# Mutating a nanobody against proteasome assembly chaperone 3

The target, proteasome assembly chaperone 3 from Nitrososphaeria (possibly one domain of it): MLIEKEFTVASRSFRLRLLKYANGCVLSLSEGSEDRLAGLHLTLKQEKNLTSTTIIPDRYGEVLLEILGQILANHISGILITTLYLRSTLSSEEVSQILNNLNSILSGPTKS

The starting nanobody: QVQLVESGGGLVQAGDSLRLSCAASGRTSGLSKMGWFRQAPGKERERVASIFLKYGYPDYADSVKGRFTISRDNAKRTLYLQMNTLKPEDTAVYYCAASERGTYLYWGQGTQVTVSS

Here is the predicted structure of the unmutated complex.
């Protein structure tokens, strides 16, 4: 199951794609018109246990990459893969709006 | 190279509040996240709450949402856990921990919280 959301913050455009599997998900955040891969983070969620590591660091979204994985783990168990591509650093407001949009797609469309 | 010291634990009654503190010292500039974990006798250690230091983004275990609040004083390098509406199930040793790049590398010695019914 694929969920997509496009949004704009301060003239920067972003796209979230969440691809759900029976035992986890793949989340991507891409800036701009094309989907691109840059940072890569792995989160393993088993019941209340959470283990994570950054596989490919990203100079623009290092902390955001970790945050996205943790938010996923609050909603989805199993193997959680997160990747992102950003053109430049993010302001606190841009991070806040990205997180709001992610929470929207995790909470709004499905509760299973 | 990072030292964490907890304080604020104690014995309280169900329904009471406590505030835990964790003082961080040493080379703290590399930390991405701090958190509180707890371990009850005979149980596995579990995450209670965490906060990303750069953006102040918090996260909570389901069992404490709405009752506990994590916060940090950036200037004082101190992590807090405000625990409200305490239940006997919250009885545990509470540990402060700090993470670099998703891995919790530094741990405090723990502080006991006992909630009597």
């Amino acid at each position: 199951m694929l969920i997509e959301k496009e949004f704009t913050v301060a003239s920067r455009s972003f796209r979230l794609r969440l691809l759900k599997y029976a035992n986890g998900c793949v989340l991507s955040l891409s800036e701009g018109s094309e989907d691109r891969l840059a940072g890569l983070h792995l989160t393993l969620k088993q019941e209340k246990n959470l283990t994570s590591t950054t596989i490919i660091p990203d100079r623009y979204g290092e902390v955001l990459l970790e945050i996205l994985g943790q938010i996923l783990a609050n909603h989805i168990s199993g193997i959680l893969i997160t990747t992102l591509y950003l053109r430049s650093t993010l302001s606190s407001e841009e991070v806040s709006q990205i997180l709001n949009n992610l929470n929207s797609i995790l909470s709004g469309p499905t509760k299973s | 190279q990072v030292q964490l010291v907890e304080s604020g634990g104690g014995l309280v009654q169900a329904g009471d509040s406590l505030r835990l503190s964790c003082a961080a010292s040493g080379r703290t500039s590399g930390l991405s996240k701090m958190g509180w974990f707890r371990q009850a006798p005979g149980k596995e250690r579990e995450r209670v709450a965490s906060i990303f230091l750069k953006y102040g983004y918090p996260d909570y275990a389901d069992s404490v949402k709405g009752r506990f609040t994590i916060s940090r004083d950036n200037a004082k390098r101190t992590l807090y856990l405000q625990m409200n509406t305490l239940k006997p199930e919250d009885t545990a040793v509470y540990y402060c921990a700090a993470s670099e790049r998703g891995t919790y590398l530094y741990w405090g010695q723990g502080t006991q919280v006992t909630v009597s019914s």

The site combines a helical face, including the target's Glu62, Val63, Glu66, Ile67, Gln70 and Asn74, with a neighbouring strand running through Ser52 and Thr54. At the start, the nanobody's CDR2 lay across the helical face, while CDR1 and CDR3 reached its glutamates. Numbering is sequential along each chain, not by an antibody scheme.

Every structure and binding effect here is a computed estimate, and none was measured.

## 1. p.Tyr55Pro

The nanobody's Tyr55, in CDR2, rested against the target's Val63, Ile67 and Val95. Following p.Tyr55Pro, the target was predicted to be bound worse than by the running best, still the starting design. No reliable placement emerged. Proline probably could not cover this hydrophobic patch, and may also have strained the loop.

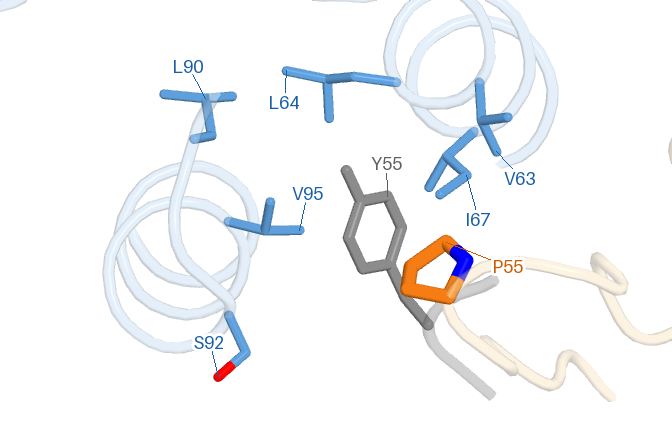
p.Tyr55Pro near the target's Val63, Ile67 and Val95, with the old side chain gray, the new one orange and target residues blue. Throughout, dashed lines are the polar contacts of just the one model drawn; the text follows the consensus of the predictions, so the two can differ.

## 2. p.Lys54Glu

Next door, the nanobody's Lys54 leaned on the target's Val63. Predicted binding under p.Lys54Glu was preserved, and the mutation was not kept. Glutamate still touched Val63, and CDR3 gained hydrogen bonds to the target's Ser52, Thr54 and Glu66 without net benefit. The contact at 54 presumably depends more on the side chain's carbon stem than on its charge.

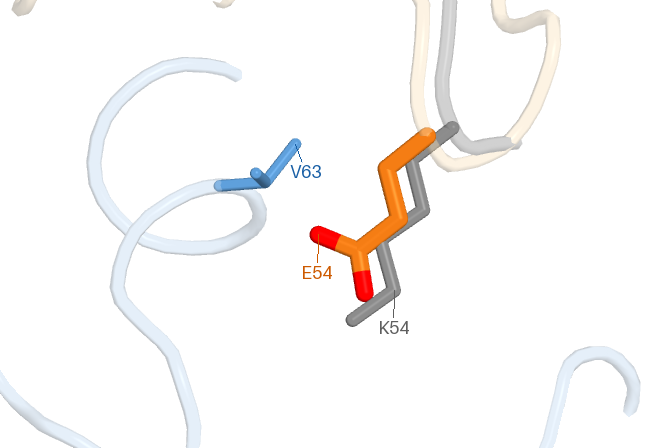
p.Lys54Glu beside the target's Val63.

## 3. p.Phe52Ala

Phe52 of CDR2 lay across the target's Val63, Glu66, Ile67 and Gln70. With p.Phe52Ala, modelled binding deteriorated relative to the running best. The nanobody's position became uncertain, likely because a methyl group cannot replace a ring spanning two helical turns.

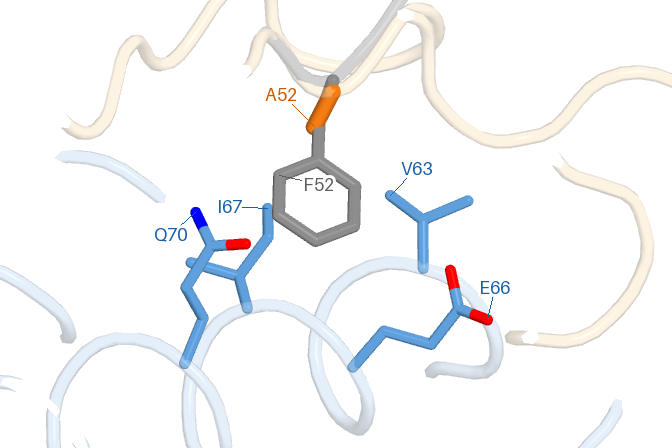
p.Phe52Ala, overlaid on the earlier design's pose, with the target's Val63, Glu66, Ile67 and Gln70.

## 4. p.Tyr57Val

Another CDR2 aromatic, Tyr57, covered the target's Ile67, Ile71 and Leu99. Upon p.Tyr57Val, the complex was predicted to form about as readily, so tyrosine stayed. Valine only grazed Ile67. Losing that much packing at no clear cost suggests this patch contributes less than its appearance implies.

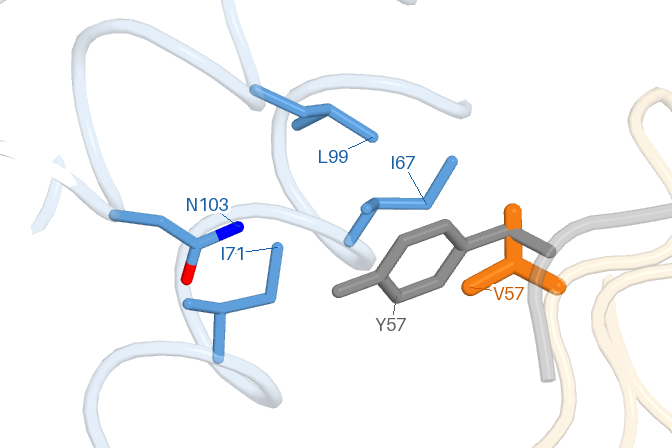
p.Tyr57Val with the target's Ile67, Ile71 and Leu99.

## 5. p.Leu53Arg

Leu53, also in CDR2, had no lasting contact with the target. Following p.Leu53Arg, the target was expected to be bound better, and this variant became the running best. Arginine brushed the target's Val63, while the nanobody's Arg101 gained a backbone-to-backbone hydrogen bond with the target's Thr54. A polar residue may suit this edge of the interface better than a greasy one.

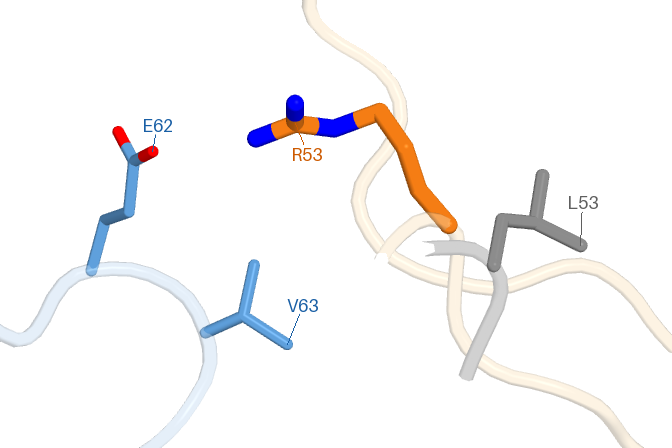
p.Leu53Arg near the target's Glu62 and Val63.

## 6. p.Arg53Trp

The nanobody's new Arg53 only skimmed the target's Val63. Computed binding under p.Arg53Trp was severely impaired, and no dependable pose was found. A bulky, largely hydrophobic ring may fit poorly here or disturb the neighbouring CDR2 residues.

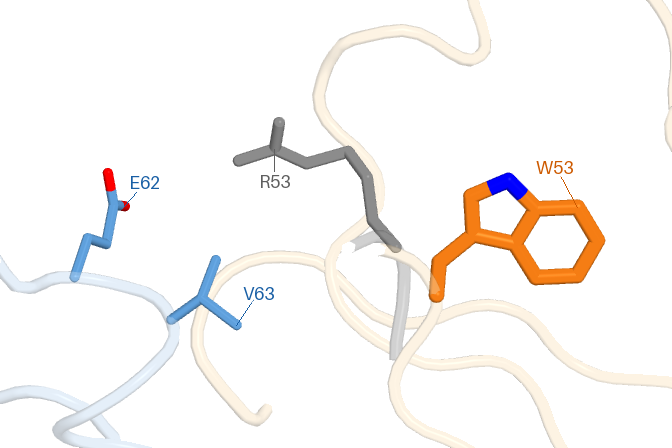
p.Arg53Trp near the target's Glu62 and Val63.

## 7. p.Gly102Gln

In CDR3, Gly102 hydrogen-bonded through its backbone to the target's Ser52 and Glu66. With p.Gly102Gln, predicted binding deteriorated sharply, leaving no convincing complex. Glycine permits close approach and unusual backbone angles, and either could be needed to reach strand and helix at once.

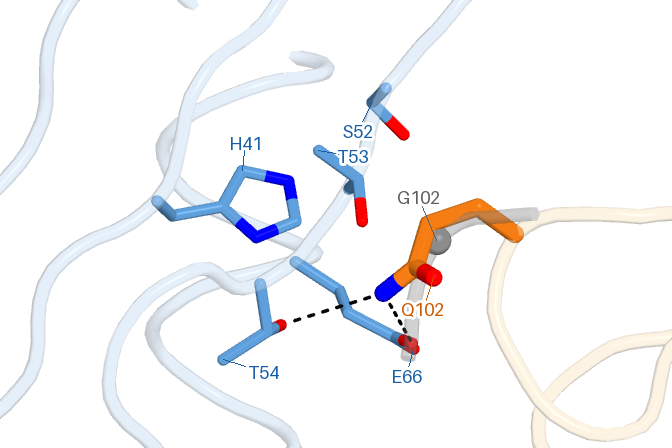
p.Gly102Gln among the target's His41, Ser52, Thr54 and Glu66.

## 8. p.Lys54Tyr

The nanobody's Lys54 still sat against the target's Val63. Upon p.Lys54Tyr, the modelled complex formed far less readily and had no well-defined arrangement. Since glutamate had been tolerated, the likelier problem was a broad, rigid ring replacing a slim, flexible chain.

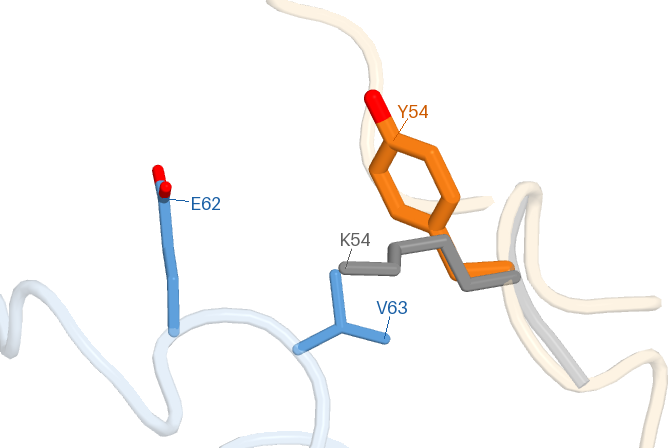
p.Lys54Tyr beside the target's Glu62 and Val63.

## 9. p.Arg101Val

Arg101 of CDR3 made backbone hydrogen bonds to the target's Thr54 and Glu66, and packed against Thr54 and Pro57. Following p.Arg101Val, the target was predicted to be bound far worse than by the running best. The nanobody could not be placed with confidence. Arginine's long reach and flat, charged tip may help seat the loop, and valine offers neither.

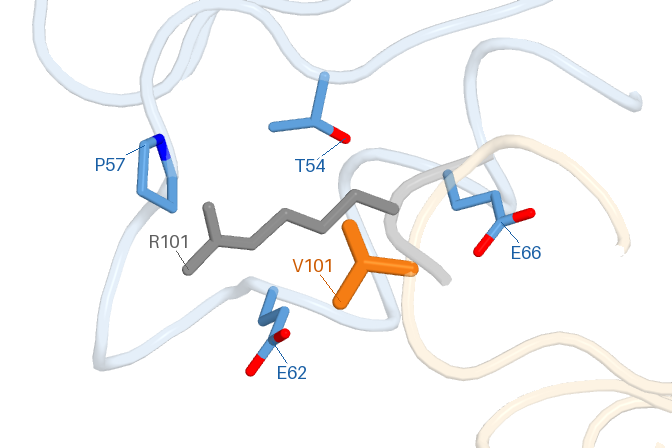
p.Arg101Val with the target's Thr54, Pro57, Glu62 and Glu66.

## 10. p.Gly30Arg

Gly30, in CDR1, made no consistent contact with the target. Predicted binding under p.Gly30Arg was improved, and the mutation joined p.Leu53Arg in the running best. Arginine made no consistent contact either, so the interface does not explain the gain. Replacing glycine may have steadied the loop.

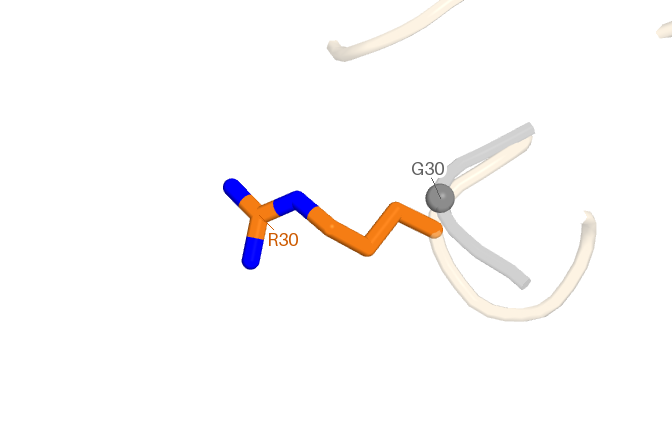
p.Gly30Arg, with no target residue close enough to be drawn.

## 11. p.Tyr55Ser

The nanobody's Tyr55 continued to cover the target's Val63, Ile67 and Val95. With p.Tyr55Ser, expected binding deteriorated greatly, and no trustworthy pose remained. Serine keeps a hydroxyl and lacks proline's backbone constraint, so the two substitutions together point to the missing ring as the cause.

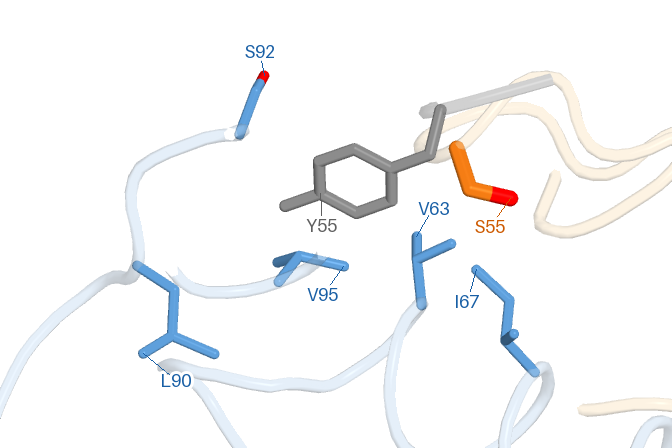
p.Tyr55Ser, overlaid on the earlier design's pose, with the target's Val63, Ile67 and Val95.

## 12. p.Arg101Lys

Besides its contacts with the target's Thr54, Pro57 and Glu66, the nanobody's Arg101 now formed a salt bridge with the target's Glu62. Upon p.Arg101Lys, the complex was computed to form far less readily. As with valine, its geometry was left uncertain. Positive charge alone was apparently not enough, which suggests a role for the shape or hydrogen bonding of arginine's guanidinium group.

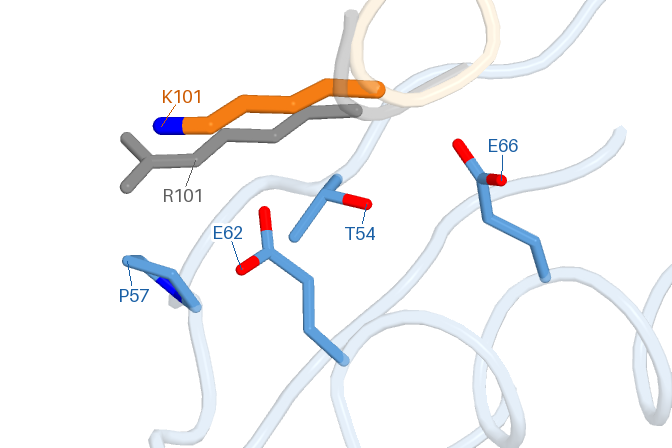
p.Arg101Lys with the target's Thr54, Pro57, Glu62 and Glu66.

## 13. p.Pro58Ile

Pro58 sat between two contacting CDR2 residues without steadily touching the target itself. Following p.Pro58Ile, the target was predicted to be bound better, and the mutation was carried forward.

Isoleucine also stayed clear of the target, but contacts shifted elsewhere. The nanobody's Tyr55 traded the target's Ile67 for Leu64, and its Thr103 gained hydrogen bonds to the backbone of the target's Ser52. Arg101 lost its contacts with Pro57 and Glu62. Removing proline's constraint may have let the nanobody settle differently.

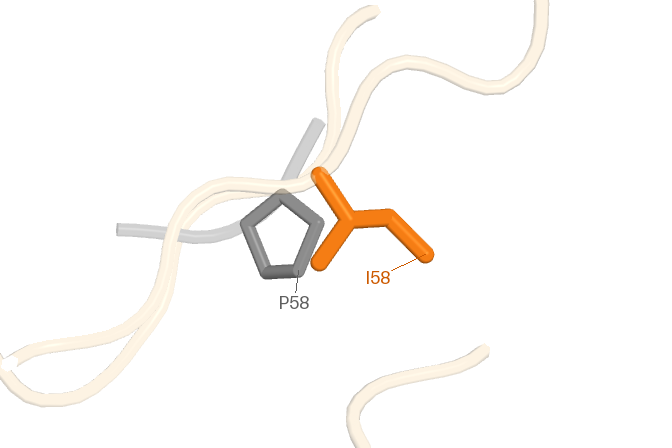
p.Pro58Ile, with no target residue within drawing range.

## 14. p.Arg53Ser

By now the nanobody's Arg53 lightly touched the target's Glu62 and Val63. Modelled binding under p.Arg53Ser was preserved, and arginine was retained. Serine just brushed Val63. Arginine's earlier advantage over leucine therefore probably owed more to polarity than to length or positive charge.

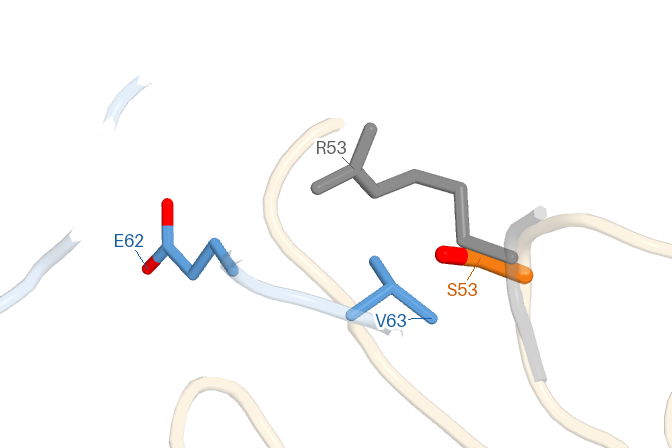
p.Arg53Ser near the target's Glu62 and Val63.

## 15. p.Asp59Asn

Asp59 of CDR2 lay against the target's Gln70 and hydrogen-bonded to its Asn74. With p.Asp59Asn, predicted binding deteriorated relative to the running best. Asparagine kept the Gln70 contact but lost the hydrogen bond. The two side chains are nearly the same size, so the carboxylate was probably the better acceptor for Asn74's amide.

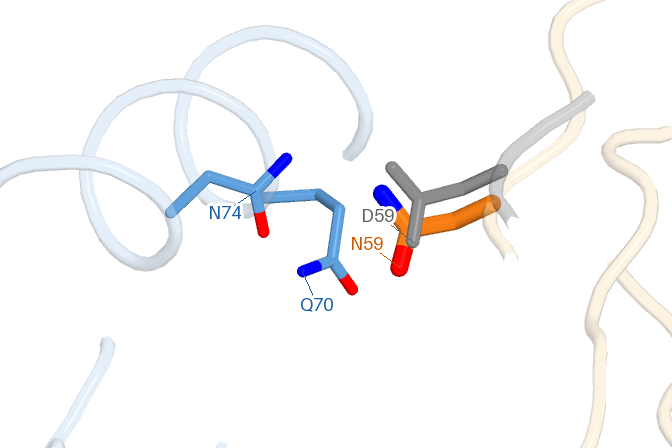
p.Asp59Asn with the target's Gln70 and Asn74.

## 16. p.Ser99Ala

Ser99, near the start of CDR3, had no persistent target contact. Upon p.Ser99Ala, the complex was predicted to form far more readily, and the mutation was kept.

Alanine made no persistent contact either. However, the nanobody's Arg101 regained its packing on the target's Pro57 and a backbone hydrogen bond to Thr54, and framework Glu46 formed a salt bridge with the target's Lys48. Thr103 lost its backbone-to-backbone bond with the target's Ser52. Dropping the hydroxyl may have helped CDR3 adopt a better-fitting shape.

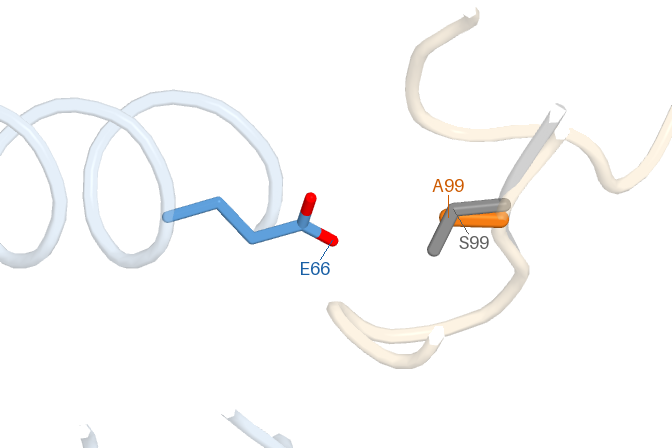
p.Ser99Ala with the target's Glu66.

## What this target wants

The best design overall carried p.Gly30Arg/p.Leu53Arg/p.Pro58Ile/p.Ser99Ala. It had a confidently modelled interface and was predicted to bind far better than the start.

Its sequence: QVQLVESGGGLVQAGDSLRLSCAASGRTSRLSKMGWFRQAPGKERERVASIFRKYGYIDYADSVKGRFTISRDNAKRTLYLQMNTLKPEDTAVYYCAAAERGTYLYWGQGTQVTVSS

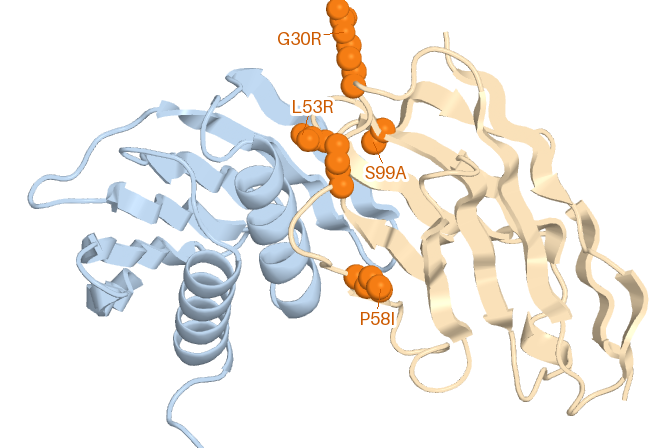
The final complex, with the target pale blue, the nanobody pale orange and the side chains that differ from the start as orange spheres.

On the helical face, the predictions favor the nanobody's aromatic Phe52 across the target's Val63, Glu66, Ile67 and Gln70, and its Tyr55 on Val63, Leu64 and Val95. They also favor a carboxylate at nanobody position 59, facing the target's Asn74. Along the strand, they favor Arg101 and Gly102 in CDR3, whose backbones bond to the target's Thr54 and Ser52. The nanobody's Ser32, Glu44, Glu46 and Thr103 added polar contacts but were never mutated.

Other nanobody positions looked more forgiving: 53 accepted polar arginine or serine, 54 a flexible chain of either charge, and 57 valine in place of tyrosine. The predictions argue against shrinking 52 or 55, putting large rings at 53 or 54, adding a side chain at 102, neutralizing Asp59, or replacing Arg101, even with lysine.

All the predicted gains came from residues that touched the target lightly or not at all. The modelling thus favors keeping the main contacts and tuning the loops around them, here with Arg30, Arg53, Ile58 and Ala99.